Client: The site I'm after has a phenylalanine standing out from a helix of the target, a DUF1569 domain-containing protein from Flavobacteriaceae. My binder is an 80-residue minibinder.

Target sequence: MDSQLYDIAYLIQFRDSLNANVSKSPVAWHLDHTLKVVNRIHNILRSSDPTVYEKRFSLARAFSFTFGYIPRGRAKSPAAVLPPKEIKTEDILSQLEEARENLSDLEKLDQNVNFVHPVFGQLNKKQTKRFLKIHTKHHLKIIRDILGKV

Starting design: SEERRRRLIAEIEREIDDAPDDETYEETILRVARKAKRRGNIELVFLLMMPVESGITDAERQGEDPSPPRELLEELERIL

Modelled complex:
């Protein structure tokens, strides 16, 4: 994820770019949303009880992790990770710094810290790291498509 | 080819995303596999089997019951 956060920092300069053929949302929306997801899920992991983690098979997770893809249509993003109408660059930068600190802290957490994904069910630390990489990659691809970059 | 593989994975993703709300993931995967078979698209059926095989491997490593993903793999093999 360190390289993905580097890419996010670089892409802030294009924050107002929009291409309706690719996304109804500008680059700033994708940057803000991605960082909110990283930081909120980290906070859930940090406050979780590792002793309640139970490994369970999830077909949805198996498909998502194998294909590197985030399922849509079965669940909507929670309001807590939706960007505001006006997205300020200073708020993106603040969340980016928080995300860097949280990634460093994440390595120190118990292997069985957990969060409940609405589609995948309970994810431990390793599974959550994989999800965050895939989710971030998804939005970085949308941003690059908005910008016309391959 | 790599490009065809990516296009088929994208097709699988669309089918999963567009599936009816009352359909389970297993039901969706089997429906998509049967559709692919009818169209002669055996590569797509193999692509559906990959995550299921991975799930069996993960279940065995964790000491979990692998019966659910094994049963699904058997159904996919019968379609193949």

Consultant: That phenylalanine is the target's F63, part of an oily patch with L59 and F67. The binder surrounds it with I12, I16, I29, L48 and P51. Every structure and binding verdict here comes from prediction, not measurement.

Client: What happens with I29M in the binder's second helix and E64S in a loop?

Consultant: Computed binding goes down. M29 keeps the target's F63 and adds L59, but S64 only grazes K55, where glutamate lay against the target's K55 and R56. Removing an acid beside these basic residues may be costly. The starting sequence remains the working design.

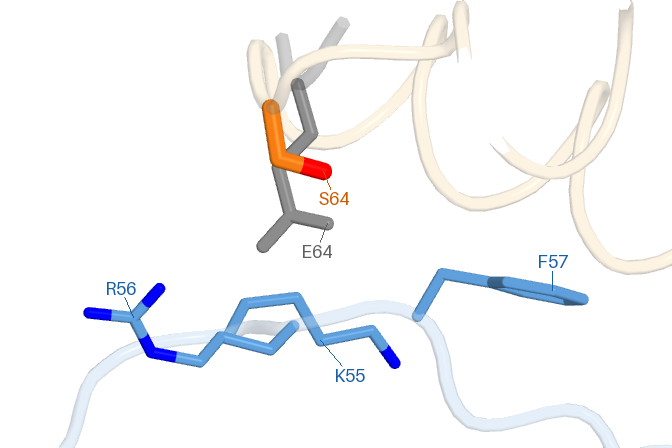
E64S near target K55, R56 and F57, with the old side chain gray, the new orange and target residues blue. Each close-up shows one of several predicted models, with close polar atoms joined by dashes; only those that persist from model to model count as bonds in the text.

Client: And I9W in the first helix, with P69L in the fourth?

Consultant: Predicted affinity falls sharply, and no reliable pose emerges. I9 rested against the target's F67, and P69 against its F57. Tryptophan may be too bulky, or leucine a poor substitute for proline's compact ring.

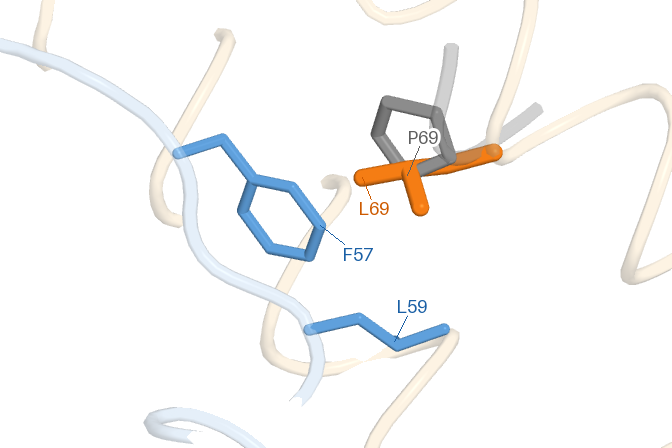
P69L beside target F57 and L59.

Client: What about L48K in the third helix, plus E64K?

Consultant: Predicted binding is far weaker, with the binder's placement uncertain. One lysine replaces a leucine touching the target's F63, and the other reverses the charge beside its K55 and R56. Either could plausibly be repelled by its surroundings.

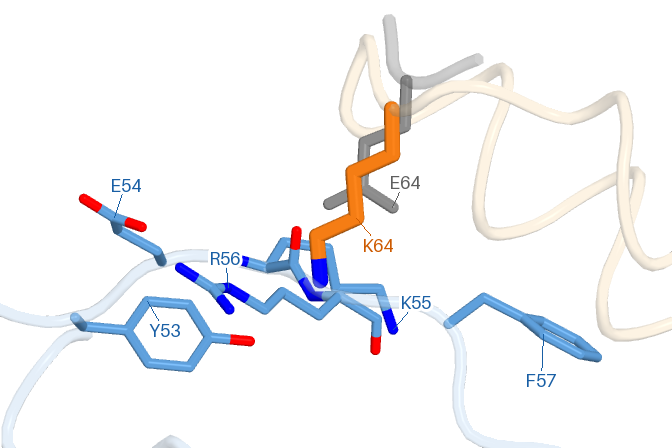
E64K laid onto the earlier pose, near target K55, R56 and F57.

Client: Suppose I combine I29L with S54D in the third helix?

Consultant: Computed binding goes down a long way. L29 touches the target's L59 as well as F63, and D54 hydrogen-bonds to its T66, which serine hardly reached. These added contacts don't explain the loss.

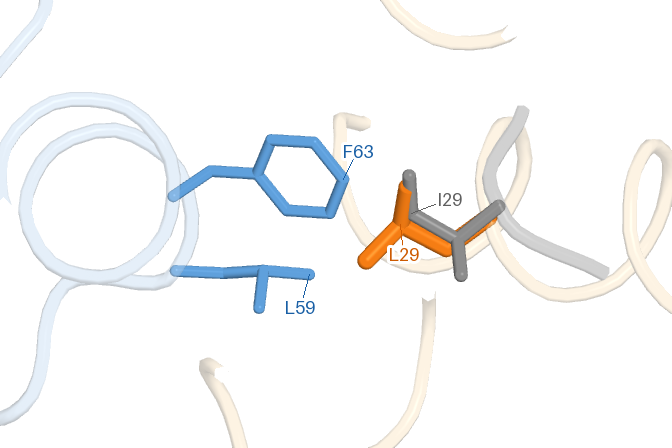
I29L beside target L59 and F63.

Client: How about I29F, with Q62N in the third helix?

Consultant: Predicted affinity rises, and this becomes the working design. F29 spans the target's L59 and F63, while N62 sits closer to its K55 than glutamine did. Methionine and leucine reached the same residues from position 29, so the ring may fill the space better, though N62 could also be responsible.

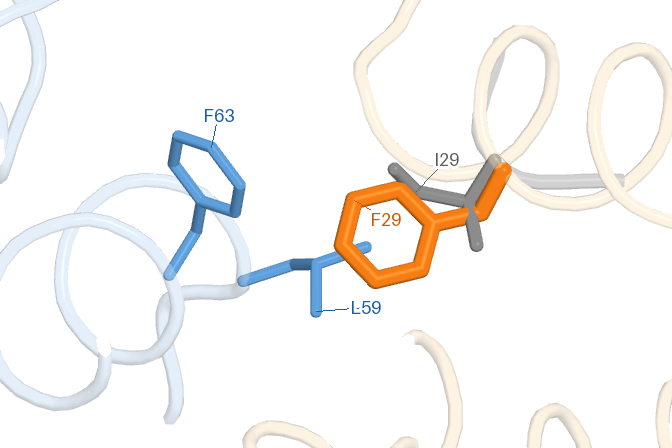
I29F beside target L59 and F63.

Client: From there, what do I12K in the first helix and P69N do?

Consultant: Predicted binding is much weaker, and the complex has no dependable arrangement. I12 touched the target's F63, and P69 its F57. Charged or polar replacements probably cover those aromatic rings poorly.

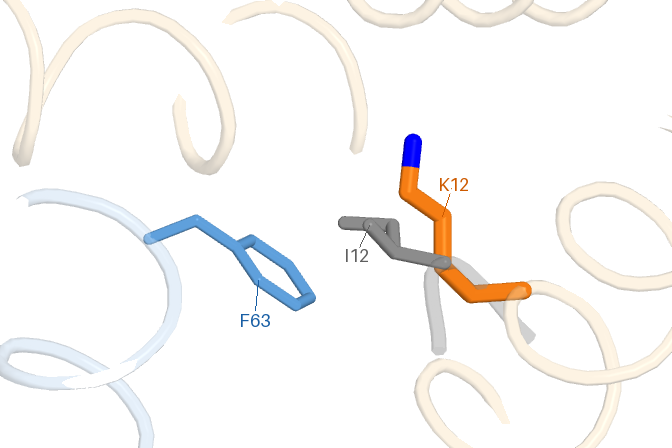
I12K laid onto the earlier pose, near target F63.

Client: And I9V, with L47F in the third helix?

Consultant: Computed binding holds about level, so neither replacement is kept. V9 still meets the target's F67, and F47 now leans on it too. Meanwhile, the binder's D17 loses its hydrogen bond to the target's R72 backbone, so gains and losses may cancel.

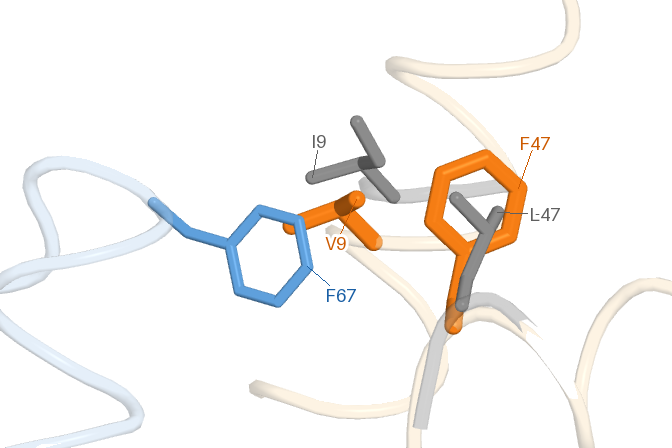
I9V and L47F around target F67.

Client: What if I pair I16T in the first helix with N62I?

Consultant: Predicted affinity falls steeply. T16 keeps the target's F63 but loses P71, while position 62 trades contact against the target's K55 for a backbone hydrogen bond to it. Smaller, more polar threonine may cover the patch less well, but its effect isn't isolated.

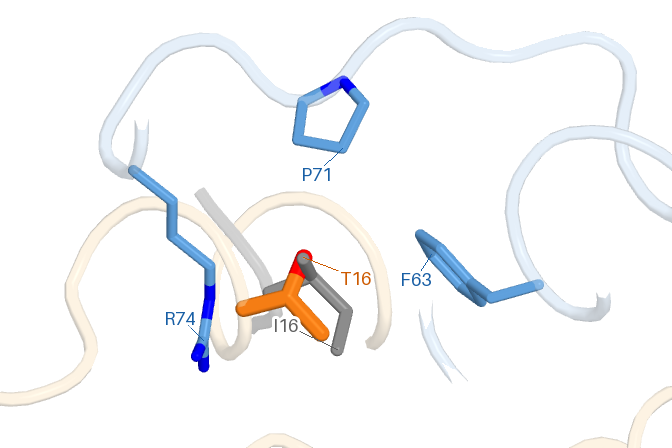
I16T near target F63, P71 and R74.

Client: How does D17F in the first helix fare with P69W?

Consultant: Computed binding goes far down, leaving no trustworthy pose. D17 hydrogen-bonded to the target's Y69 and R72 backbone, which phenylalanine's side chain cannot do. Tryptophan may also crowd the target's F57.

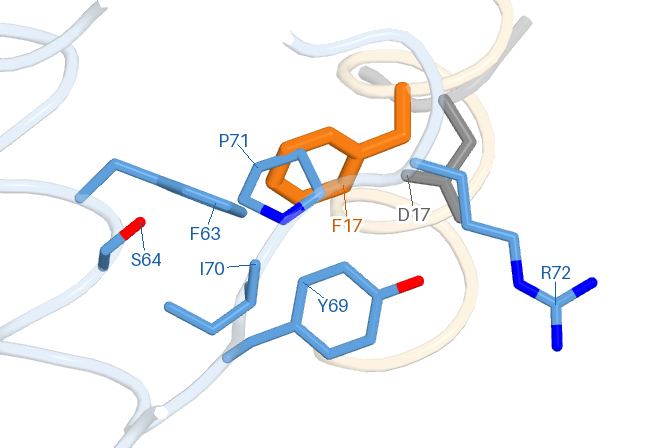
D17F laid onto the earlier pose, near target Y69, P71 and R72.

Client: What about I9P, with Y25K in the second helix?

Consultant: Predicted binding is greatly weakened, and the docking is unresolved. Proline could disrupt the helix where I9 met the target's F67. Lysine removes a ring that covered the target's L59, A60 and F63, offering a charge to a nonpolar surface.

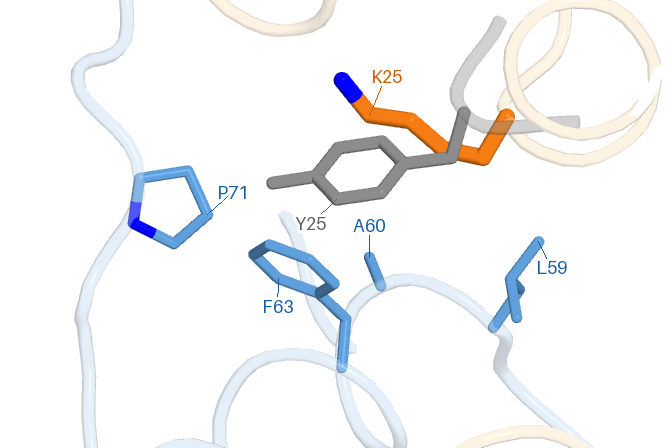
Y25K near target L59, A60 and F63.

Client: And P51R in the third helix, alongside E64A?

Consultant: Predicted affinity falls heavily, without a credible pose. P51 nestled among the target's A62, F63, T66 and F67, probably too snug and oily a spot for arginine. Alanine also removes the acid beside the target's K55.

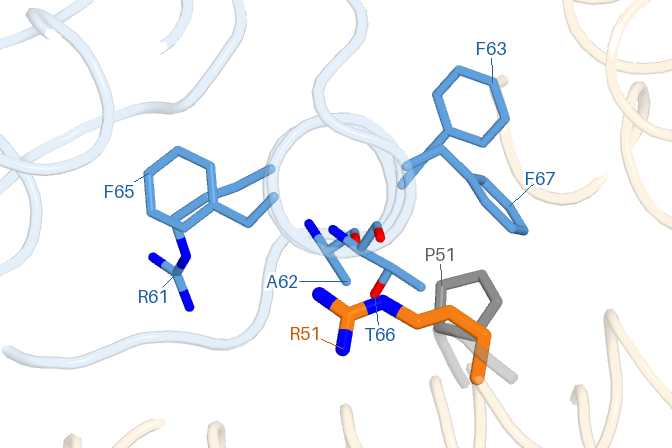
P51R laid onto the earlier pose, among target A62, F63, T66 and F67.

Client: What do D17E and P51M give?

Consultant: Computed binding goes down sharply, and the binder finds no settled position. Glutamate keeps the charge near the target's Y69 but lengthens the side chain. Methionine is nonpolar but longer than proline, so shape may matter in the hollow beside the target's F63.

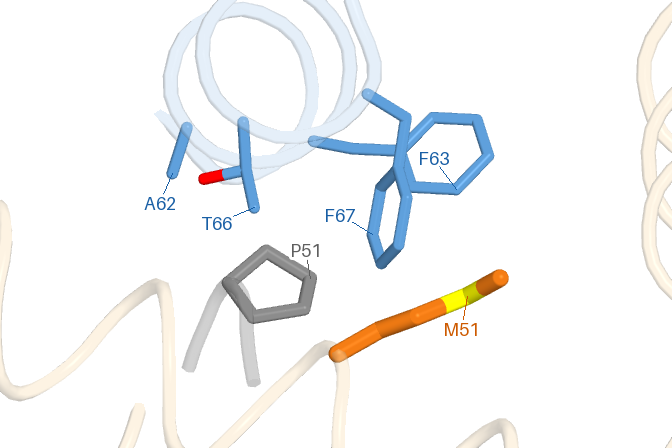
P51M among target A62, F63, T66 and F67.

Client: How about D17A with S54Q?

Consultant: Predicted affinity is about unchanged, and the working design stays. A17 gives up the hydrogen bonds to the target's Y69 and R72, while Q54, like serine, only brushes its T66. Those bonds therefore look dispensable, though new contacts from the binder's L47 and M50 to the target's F67 may compensate.

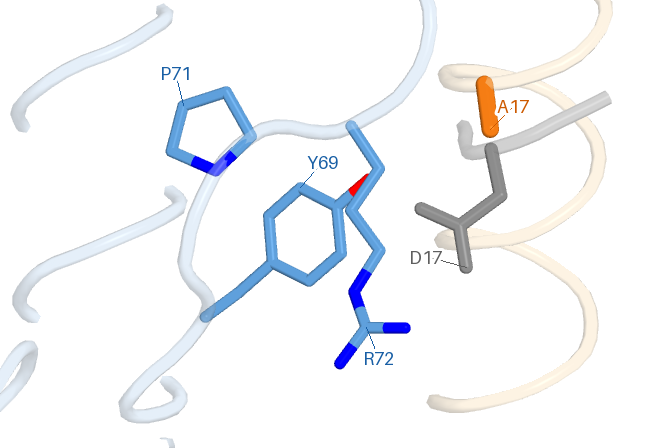
D17A near target Y69, P71 and R72.

Client: And E64R with P69G?

Consultant: Predicted binding is far weaker. R64 gains hydrogen bonds to the target's Y53 and Q127 but brings positive charge near its R61. G69 all but loses the target's F57. Repulsion, lost packing or glycine's flexibility may outweigh the new bonds.

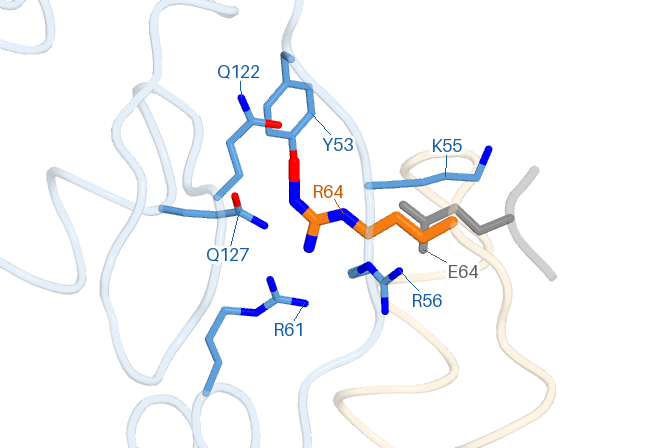
E64R near target Y53, K55, R61 and Q127.

Client: What about S54R, with L72F in the fourth helix?

Consultant: Computed binding goes up, making this the working design. R54 lies against the target's T66, which serine only skimmed, despite the like charge of the target's R130 nearby. F72 retains leucine's contact with the target's L59, and the binder's Y25 now reaches V119. Fuller packing may explain the gain, but neither replacement can be credited alone.

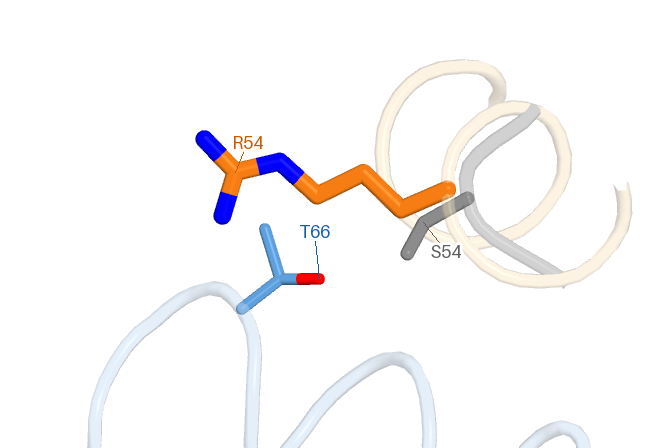
S54R beside target T66.

Client: On that design, what do E13K in the first helix and F29M do?

Consultant: Predicted affinity falls a long way. K13 keeps the target's Y69 but loses F63, and the binder's D17 loses its hold on Y69. M29 still touches the target's L59 and F63. The charge reversal, the missing ring or both could be responsible.

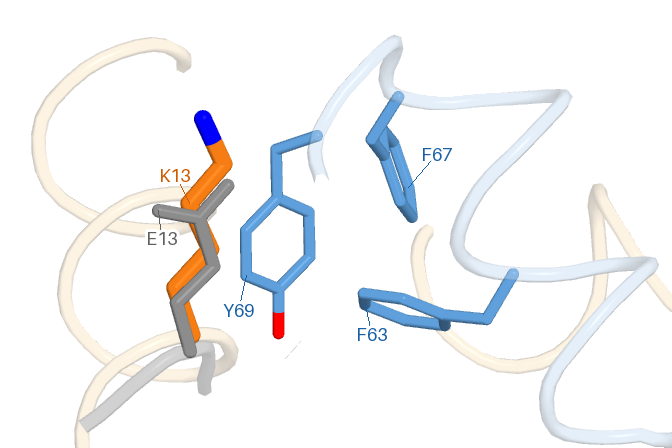
E13K near target F63, F67 and Y69.

Client: And I16G with D17K?

Consultant: Predicted binding is much weaker, with no convincing pose. Glycine removes the side chain covering the target's F63 and Y69 and may loosen the helix. Lysine replaces the acid bonded to that tyrosine with a positive charge near the target's R72.

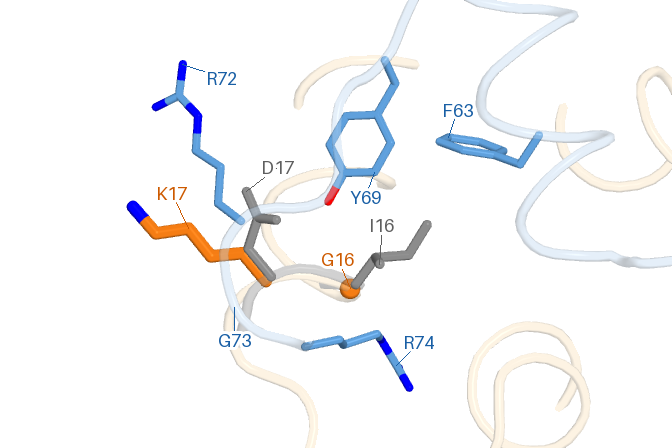
I16G and D17K laid onto the earlier pose, near target F63, Y69, R72 and R74.

Client: What about E13F with D17Y?

Consultant: Computed binding goes down steeply. F13 touches the target's F63 and Y69, as glutamate did, while Y17 leaves Y69 for the target's R72 and G73. Since alanine was tolerated at 17, bulk or the loss of both acids seems a likelier cause than the missing hydrogen bond alone.

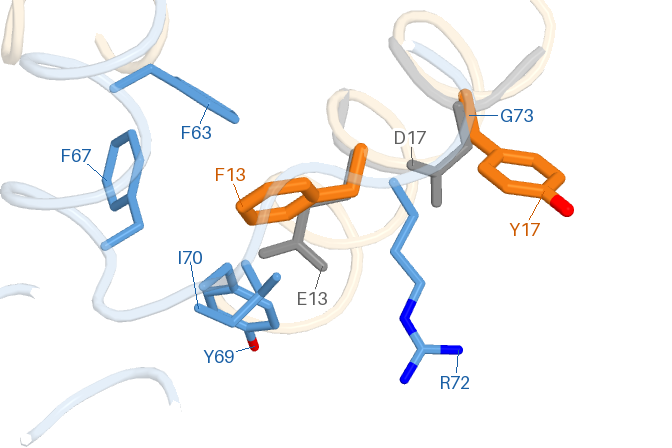
E13F and D17Y near target F63, Y69, R72 and G73.

Client: Which design is best overall?

Consultant: The one carrying I29F, Q62N, S54R and L72F. Its predicted binding is far stronger than the starting design's, and its modelled interface is confident.

Final design: SEERRRRLIAEIEREIDDAPDDETYEETFLRVARKAKRRGNIELVFLLMMPVERGITDAERNGEDPSPPREFLEELERIL

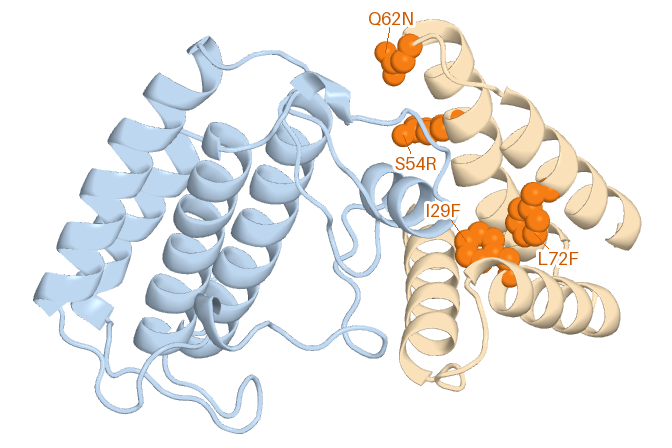
The whole final complex, target pale blue and binder pale orange, with side chains changed from the start as orange spheres.

Client: So what does this target want from a binder?

Consultant: The predictions favor close nonpolar cover of the target's L59, F63 and F67. On the binder, that means aliphatic side chains at 9, 12 and 16, aromatic rings at 25, 29 and 72, and compact prolines at 51 and 69, the latter against the target's F57.

Around the edge, they favor keeping the binder's E13 near the target's Y69, N62 and E64 near K55, and R54 against T66. Binder position 17 appears to suit a short side chain, aspartate or alanine.

They argue against putting lysine or arginine into the oily core, positive charge at binder position 64, bulk at 17, or a new proline or glycine in the first helix. Extra hydrogen bonds are no guarantee of better predicted binding. Because replacements came in pairs, each single-position preference remains an inference.